Target, a putative restriction endonuclease from Streptomyces (possibly one domain of it): MLLVVEIVSKSNPKNDLVTKLDDYPRMGVPLYVVVDPRNGSIAVHSEPKDGPDGLRYRCSVPYGFGDVVPAGRWTFDTSALVRYR
Starting binder, a nanobody of 121 residues: QVQLVETGGGLVQPGGSLRLSCAASGFDLEDRDFGWARQVPGKGLEWVSYIDVLGLKIYQDSVKGRFTISRDNAKSTVYLQMNSLKPEDTAVYYCATFDDGHGFEEPNVSWGQGTQVTVSS

In silico complex, binder last:
């Protein structure tokens, strides 16, 4: 598995982000990118590694809408994203 | 019925440009995510670019800065502008669109027929 991109819904958020931050590294997902139009934020979670608190993403890098966002072998152009009203 | 038809492929010299078009019918284009994948002879499919309903664009690093995905909802068409083409870009290019999956299943992917791009001197 390569990359999971989640876009947080305004009216009906699909998933609990806290739960997914725990689950995806245990499922072997090497890259998890959360795009949140509620506040214009992007988070790139990477480096799932075992440690004292279990298998967790060990790297999380914040970005904002309008940034060019690198994630593994992928590049995200976020220039067209706008926040929810 | 969901239908995707790719056009715009052809033979081009290294450093040249092509614009691929994906004409979409059978659904509202603005409600769906789209991607371009390519199949190099003797290799599997690889995703090249993706555009979501909000206008987020994602590029594989081997094509970033050279390829641009876009959509024109009024024309029901998705484009891939390919500049600075290299011989390793030679492939059959497929347009794809995505449905939501159920909570336990992968999203459905609908594919076009493909269009050949050949980059050769």
């Amino acid at each position: 598995m390569l990359l999971v991109v989640e876009i947080v819904s305004k009216s009906n958020p699909k998933n609990d982000l806290v739960t997914k931050l725990d689950d995806y590294p245990r499922m072997g997902v090497p890259l998890y990118v959360v795009v949140d139009p509620r506040n214009g934020s992007i988070a790139v979670h990477s480096e799932p590694k075992d440690g004292p608190d279990g298998l967790r993403y060990r790297c999380s890098v914040p970005y904002g809408f309008g940034d060019v966002v690198p994630a593994g072998r992928w590049t995200f152009d976020t220039s067209a994203l706008v926040r929810y009203r | 019925q969901v239908q995707l038809v790719e056009t715009g492929g052809g033979l081009v010299q290294p450093g040249g440009s092509l614009r691929l078009s994906c004409a979409a019918s059978g659904f509202d284009l603005e409600d769906r995510d789209f991607g371009w994948a390519r199949q190099v002879p003797g290799k599997g499919l690889e995703w090249v670019s993706y555009i979501d309903v909000l206008g987020l664009k994602i590029y594989q690093d081997s094509v970033k800065g050279r390829f641009t995905i876009s959509r024109d909802n009024a024309k029901s068409t998705v484009y891939l502008q390919m500049n600075s083409l290299k011989p390793e870009d030679t492939a059959v290019y497929y347009c794809a669109t995505f449905d939501d999956g159920h909570g336990f299943e992968e999203p459905n992917v609908s594919w076009g027929q493909g269009t050949q791009v050949t980059v050769s001197s």

Residues are numbered sequentially along each chain, not by an antibody scheme. All structures and outcomes here are computed, the outcomes from modelled interfaces; nothing has been measured at the bench.

The site is a largely hydrophobic strip of the target. Ile7 and the run from Trp74 to Asp77 lie in strands, while Arg73, Thr78 and Leu81 lie in loops. The starting binder covers it mostly with CDR2 and the framework just after it. Leu54 packs against the target's Ile7, Leu56 against Phe76, Thr78 and Leu81, and Ile58 against Trp74 and Phe76. Lys57, Tyr59 and Asp61 form backbone-to-backbone hydrogen bonds with the target's Asp77, Thr75 and Arg73. Asp61 also packs against Arg73 and Trp74 and hydrogen-bonds to Thr75. Gln60 rests on Trp74, and Lys64 on Thr75.

Each round tests replacements on the parent sequence, meaning the best design so far.

## Round 1: positions 54, 100 and 101

This round puts isoleucine in place of Leu54 in CDR2, serine in place of Asp100 and lysine in place of Gly101, both in CDR3. Leu54 packs against the target's Ile7; the two CDR3 residues have no steady contact.

The triple variant shows roughly unchanged predicted binding, and the parent sequence stays. Ile54 keeps Ile7 and adds Leu81, Lys101 grazes Val5 and Ile7, and Ser100 touches nothing steadily. Isoleucine is as greasy as leucine and similar in size, which probably explains the easy exchange.

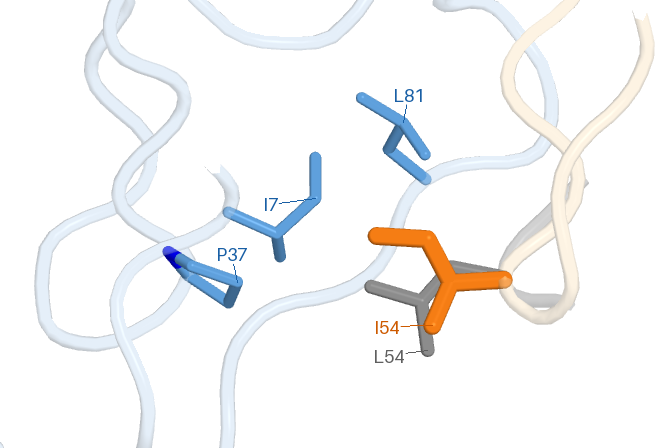
Isoleucine in place of Leu54 (old side chain gray, new one orange), with the target's Ile7, Pro37 and Leu81 in blue. Each close-up shows one of several predicted models, with close polar atoms joined by dashes; a bond that most other predictions lack is treated as absent in the text.

## Round 2: positions 56 and 59

Here phenylalanine goes in place of Leu56 and glycine in place of Tyr59, both in CDR2. Leu56 sits against the target's Phe76, Thr78 and Leu81. Tyr59 contributes a backbone hydrogen bond with Thr75.

What this pair does to predicted binding is weaken it severely, so the parent sequence stays. The model no longer places the binder with confidence, and no new contacts can be read. Phenylalanine may be too bulky for leucine's place, and glycine removes a whole aromatic side chain; the round cannot say which matters more.

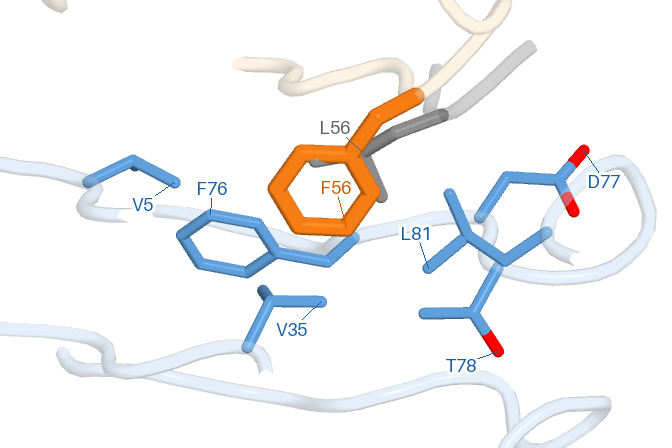
Phenylalanine in place of Leu56, with the target's Val5, Val35, Phe76, Asp77, Thr78 and Leu81.

## Round 3: positions 54, 57 and 100

Serine replaces Leu54, histidine replaces Lys57 and asparagine replaces Asp100. Leu54 packs against the target's Ile7, Lys57 shares a backbone hydrogen bond with Asp77, and Asp100 is free of steady contact.

Benchmarked against the parent sequence, the triple variant ranks lower for predicted binding and is not carried forward. His57 keeps the backbone bond and Asn100 remains idle. Ser54 only grazes Ile7, Ala80 and Leu81. A small polar side chain is a poor match for that greasy patch, a likely part of the loss, though histidine's share is not isolated.

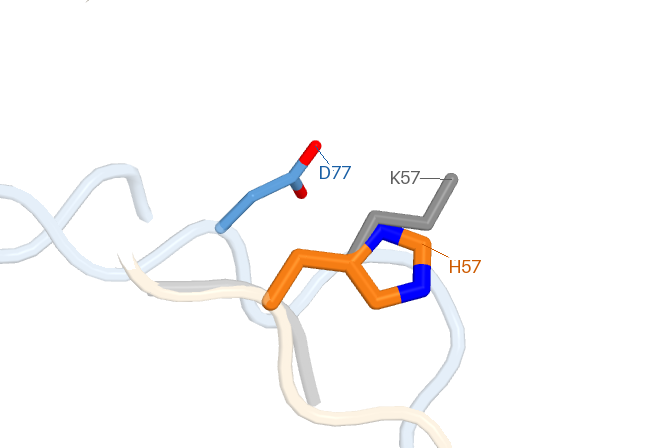
Histidine in place of Lys57, with the target's Asp77.

## Round 4: positions 56 and 57

Phenylalanine again takes the place of Leu56, now alongside serine in place of Lys57. In the parent sequence, Leu56 packs against the target's Phe76, Thr78 and Leu81, and Lys57 pairs with Asp77 through the backbone.

Think of this pair as a large downgrade to modelled binding; the parent sequence stays. Once more the binder cannot be placed confidently, so its contacts are unknown. Phe56 is common to this round and round 2, which makes its extra bulk a suspect, but it has never been tried alone.

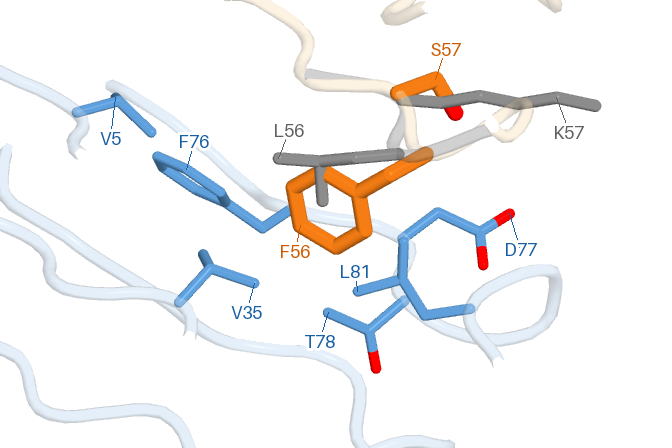
Phenylalanine in place of Leu56 and serine in place of Lys57, laid onto the earlier design's pose, with the target's Val5, Val35, Phe76, Asp77, Thr78 and Leu81.

## Round 5: positions 52, 56 and 57

Three CDR2 replacements come together: tyrosine in place of Asp52, isoleucine in place of Leu56 and methionine in place of Lys57. Asp52 only brushes the target's Ile7. Leu56 and Lys57 hold their usual contacts, with Phe76, Thr78 and Leu81 and with Asp77's backbone.

Together they are expected to lower affinity for the target, and the parent sequence stays. Yet contacts are not scarce: Tyr52 packs against Val5 and Ile7, Met57 keeps the backbone bond and leans on Asp77, and the binder's Tyr50 reaches Trp74. Ile56 trades Thr78 for Val35. Perhaps its branched shape fits less well than leucine's, but the contacts do not settle the matter.

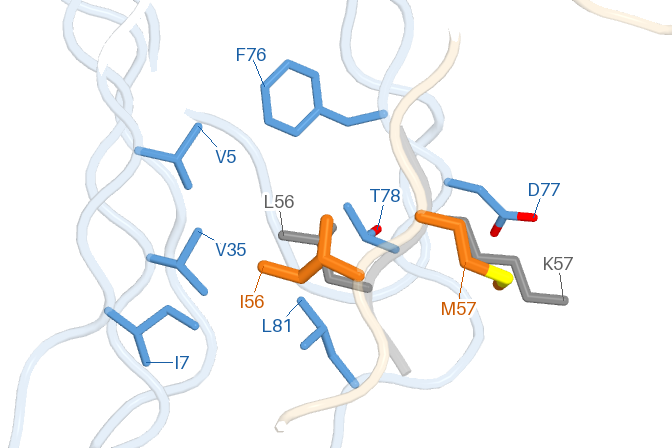
Isoleucine in place of Leu56 and methionine in place of Lys57, with the target's Val5, Ile7, Val35, Phe76, Asp77, Thr78 and Leu81.

## Round 6: positions 54, 59 and 100

Threonine replaces Leu54, phenylalanine replaces Tyr59 and isoleucine replaces Asp100. Leu54 packs against the target's Ile7, Tyr59 bonds with Thr75 through the backbone, and Asp100 has no steady partner.

The triple variant binds the target worse, by prediction, and is set aside. Phe59 retains the backbone bond and Ile100 finds no steady contact. Thr54 loses Ile7 and merely skims Ala80 and Leu81. As with serine in round 3, a smaller, more polar residue at 54 probably costs hydrophobic packing; the loss of tyrosine's hydroxyl at 59 may also count.

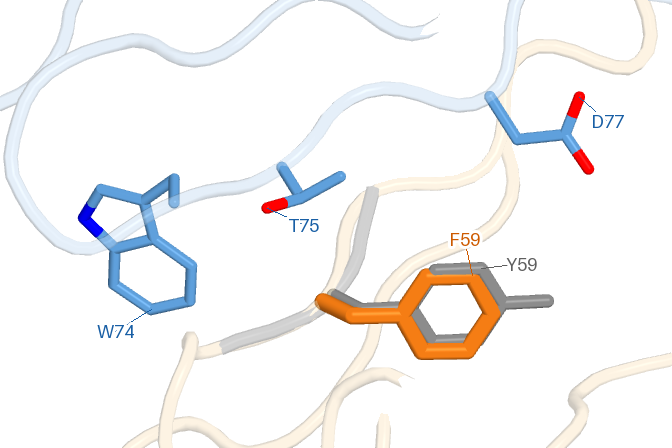
Phenylalanine in place of Tyr59, with the target's Trp74, Thr75 and Asp77.

## Round 7: positions 103 and 106

Attention moves to CDR3, with phenylalanine in place of Gly103 and aspartate in place of Glu106. Neither original residue makes steady contact with the target.

The double variant shows better predicted binding and becomes the new parent sequence. Phe103 lightly touches the target's Leu3 and Val4, while Asp106 stays out of contact. A large aromatic side chain near greasy residues is a plausible source of the gain, but the touch is slight and the two replacements are not separated.

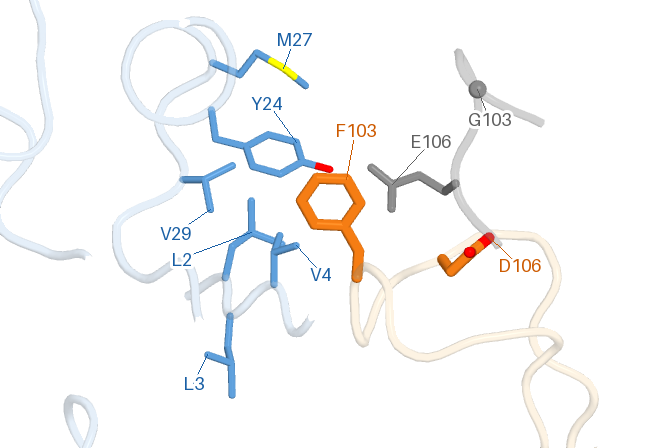
Phenylalanine in place of Gly103 and aspartate in place of Glu106, the old binder laid onto the new pose, with the target's Leu2, Leu3, Val4, Tyr24, Met27 and Val29.

## Round 8: positions 102 and 105

Glycine replaces His102 and proline replaces Glu105, both in CDR3. His102 grazes the target's Val4, Val5, Lys20 and Tyr24; Glu105 grazes Met1.

What the pair does to predicted binding is leave it about as it is, so the parent sequence is retained. Gly102 keeps a faint touch on Val5, and Pro105 has no steady contact. The original contacts are slight, so there is probably little to lose.

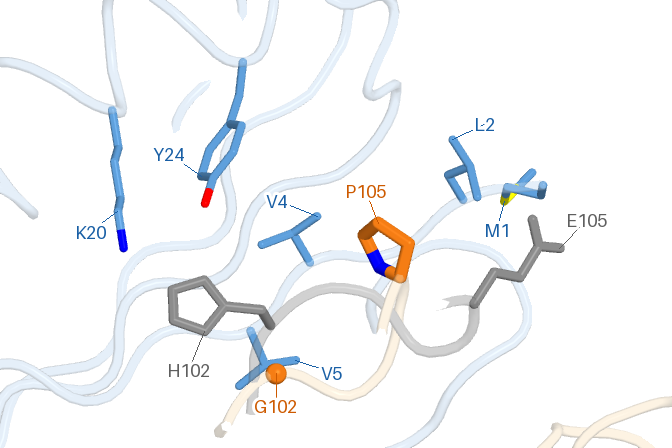
Glycine in place of His102 and proline in place of Glu105, with the target's Met1, Leu2, Val4, Val5, Lys20 and Tyr24.

## Round 9: positions 52, 54 and 101

Phenylalanine goes in place of Asp52, isoleucine in place of Leu54 and lysine in place of Gly101. In the current parent sequence, Asp52 packs against the target's Ile7, Leu54 makes light contact with Ile7, Pro37, Ala80 and Leu81, and Gly101 skims Val5 and Glu6.

Benchmarked against the parent sequence, this variant ranks higher for predicted binding and takes over as parent. Phe52 packs against Val5 and Ile7, Ile54 against Ile7 and Leu81, and Lys101 still skims Val5. The binder's Tyr50 gains Trp74 while its Phe104 loses it. Ile54 and Lys101 appear in round 1 without a clear gain, so the swap of a charge for an aromatic ring at 52 is the likeliest contributor, though the backgrounds differ.

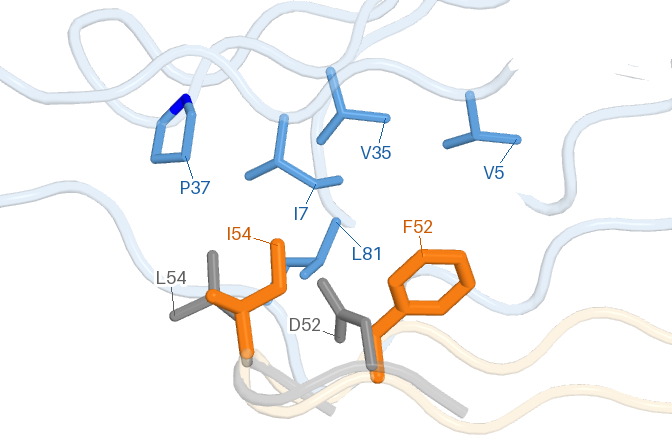
Isoleucine in place of Leu54 and phenylalanine in place of Asp52, with the target's Val5, Ile7, Val35, Pro37 and Leu81.

## Round 10: positions 55, 56 and 59

Aspartate replaces Gly55, methionine replaces Leu56 and tryptophan replaces Tyr59. Gly55 lightly touches the target's Asp77, Ala80 and Leu81. Leu56 packs against Phe76, Thr78 and Leu81, and Tyr59 keeps its backbone bond with Thr75.

Think of this trio as a large downgrade to modelled binding; the parent sequence stays. Met56 holds all of leucine's contacts and adds Val35, and Trp59 keeps the backbone bond while packing against Asp77. Asp55 retains only Ala80. Nearby, Asp61 loses its packing on Trp74 and its hydrogen bond to Thr75, and Lys64 loses its own bond to Thr75. The larger Trp59 may crowd these neighbors, but the cause is not isolated.

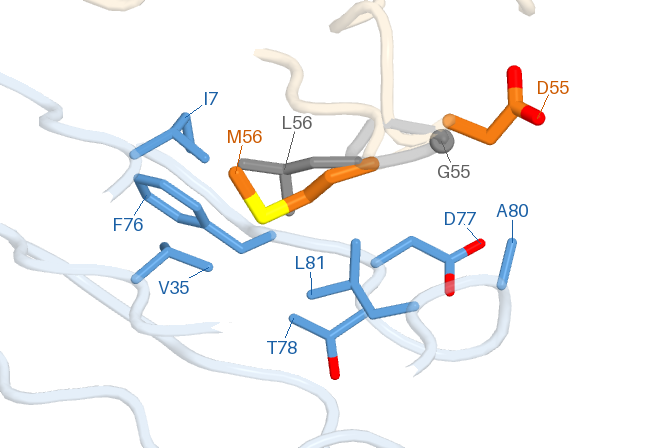
Methionine in place of Leu56 and aspartate in place of Gly55, with the target's Ile7, Val35, Phe76, Asp77, Thr78, Ala80 and Leu81.

## Round 11: positions 98, 101 and 104

Threonine replaces Phe98, aspartate replaces Lys101 and valine replaces Phe104, all in CDR3. Phe98 has no steady contact, Lys101 skims the target's Val5, and Phe104 packs against Met1.

These replacements are expected to leave affinity for the target about intact, and the parent sequence stays. The contacts, however, rearrange. Val104 forms a backbone hydrogen bond with Leu3 and packs against Leu3, Val5 and Trp74; Phe103 takes up Met1; Glu105 reaches Leu2 and forms a salt bridge with Arg73. Thr98 and Asp101 make no steady contact, and Asp61 gives up Trp74. Gains and losses may simply offset each other.

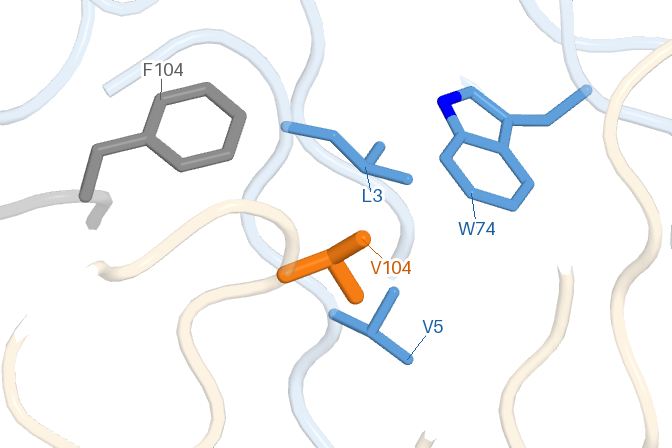
Valine in place of Phe104, the old binder laid onto the new pose, with the target's Leu3, Val5 and Trp74.

## Round 12: positions 32 and 105

Tyrosine goes in place of Arg32 in CDR1, and proline in place of Glu105 in CDR3. Neither original residue has a steady contact with the target.

The double variant binds the target about as well, by prediction, and the parent sequence is kept. Tyr32 remains out of contact and Pro105 only brushes Leu2. With so little touching the target before or after, a flat result is unsurprising.

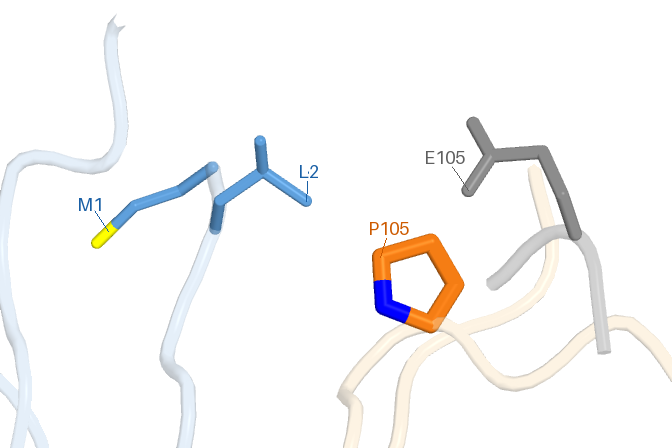
Proline in place of Glu105, the old binder laid onto the new pose, with the target's Met1 and Leu2.

## Round 13: positions 58 and 59

Tyrosine replaces Ile58 and glycine replaces Tyr59. Ile58 packs against the target's Trp74 and Phe76, and Tyr59 shares its backbone bond with Thr75.

The double variant shows far poorer predicted binding, so the parent sequence stays. Tyr58 keeps both partners and adds Leu3, and Gly59 keeps the backbone bond. What disappears is Tyr50's packing on Trp74 and Lys64's hydrogen bond to Thr75. Glycine at 59 also features in round 2, so the missing aromatic side chain is a reasonable suspect, even with the backbone bond in place.

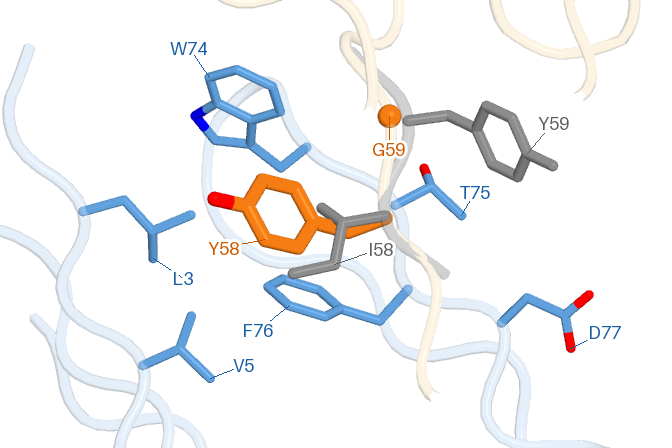
Tyrosine in place of Ile58 and glycine in place of Tyr59, with the target's Leu3, Val5, Trp74, Thr75, Phe76 and Asp77.

## Round 14: positions 54 and 55

Phenylalanine replaces Ile54 and tyrosine replaces Gly55. Ile54 packs against the target's Ile7 and Leu81, while Gly55 grazes Asp77, Ala80 and Leu81.

What this pair does to predicted binding is weaken it, and the parent sequence stays. Phe54 keeps Ile7 but loses Leu81, and Tyr55 still grazes Asp77 and Ala80. Two bulky rings side by side may be more than this spot accommodates, though neither is tested alone.

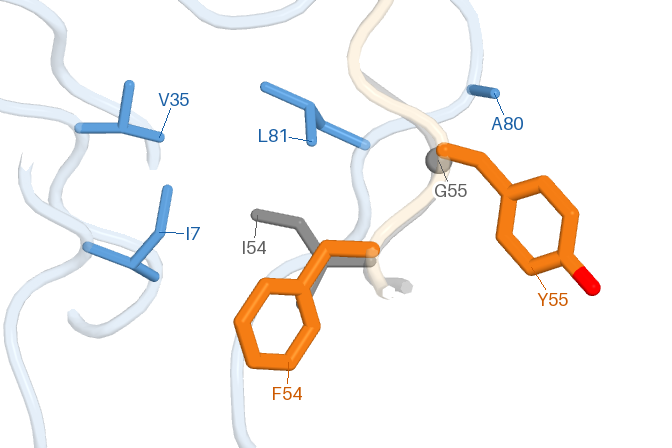
Phenylalanine in place of Ile54 and tyrosine in place of Gly55, with the target's Ile7, Val35, Ala80 and Leu81.

## Round 15: positions 102 and 105

Lysine replaces His102 and proline replaces Glu105. His102 skims the target's Val5; Glu105 has no steady contact.

Benchmarked against the parent sequence, the double variant ranks about equally for predicted binding and is not carried forward. Lys102 gains a backbone hydrogen bond with Val5 and a salt bridge with Glu6, but it also sits close to Lys20, a like charge. That repulsion may cancel some of the benefit. Pro105 stays out of contact.

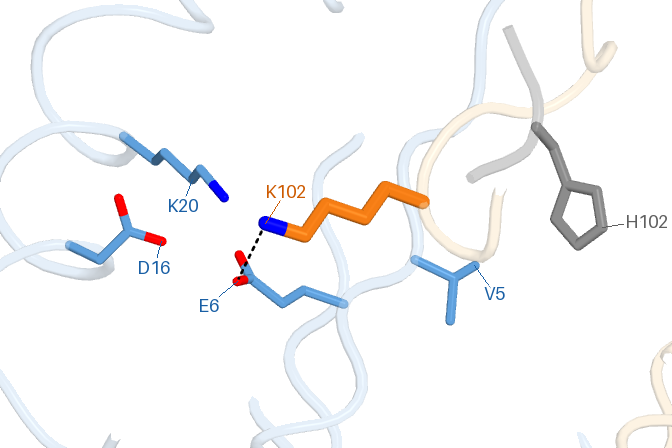
Lysine in place of His102, the old binder laid onto the new pose, with the target's Val5, Glu6, Asp16 and Lys20.

## Round 16: positions 101 and 103

Glutamate replaces Lys101 and tryptophan replaces Phe103. Lys101 skims the target's Val5, and Phe103 has no steady contact in the current parent sequence.

Think of this pair as a roughly neutral edit for predicted binding; the parent sequence stays. Glu101 forms a salt bridge with Lys20 but lies near the like-charged Glu6, and Trp103 packs against Val4 and Tyr24. The mixed charges may explain why the added contacts bring no clear gain.

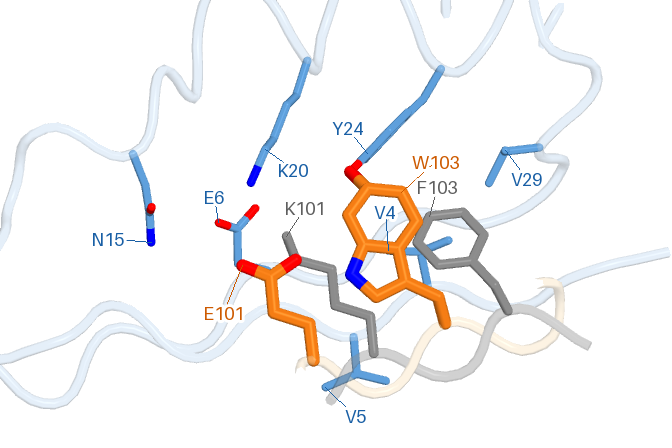
Glutamate in place of Lys101 and tryptophan in place of Phe103, with the target's Val4, Val5, Glu6, Asn15, Lys20, Tyr24 and Val29.

## Where the design stands

The best design is the one from round 9, which also carries the round 7 replacements. It is predicted to bind far better than the starting binder, with a confidently modelled interface.

Final binder: QVQLVETGGGLVQPGGSLRLSCAASGFDLEDRDFGWARQVPGKGLEWVSYIFVIGLKIYQDSVKGRFTISRDNAKSTVYLQMNSLKPEDTAVYYCATFDDKHFFEDPNVSWGQGTQVTVSS

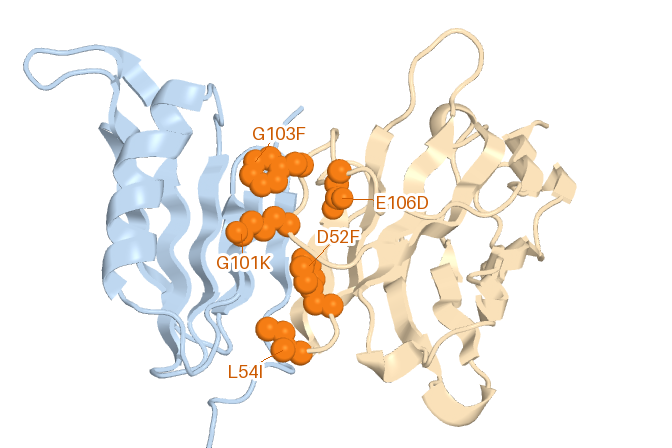
The whole final complex, target in pale blue and binder in pale orange, with the side chains that differ from the start as orange spheres.

## What this target wants from a binder

The predictions favor a CDR2 that lays greasy side chains along the strip while its backbone pairs with Arg73, Thr75 and Asp77. Position 56 favors leucine: phenylalanine, isoleucine and methionine all appear only in weaker variants, always in company. Position 54 favors isoleucine or leucine over serine, threonine or phenylalanine. Position 52 appears to suit phenylalanine against Val5 and Ile7; tyrosine makes the same contacts but is seen only in a weaker combination.

Tyrosine looks worth keeping at 59, since glycine, phenylalanine and tryptophan all accompany losses, even where the backbone bond survives. Lysine at 57, isoleucine at 58 and glycine at 55 are also best left alone, with less certainty, as their replacements never stand by themselves. Tyr50, Gln60, Asp61 and Lys64 support the interface but are untested.

CDR3 is more forgiving. An aromatic residue at 103 is compatible with the best predictions, while changes at 101, 102 and 105 mostly leave them level. New salt bridges near Glu6 and Lys20 bring no clear gain, perhaps because these opposite charges sit close together. The main things to avoid are small polar residues at 54, added bulk at 56, and loss of the tyrosine at 59.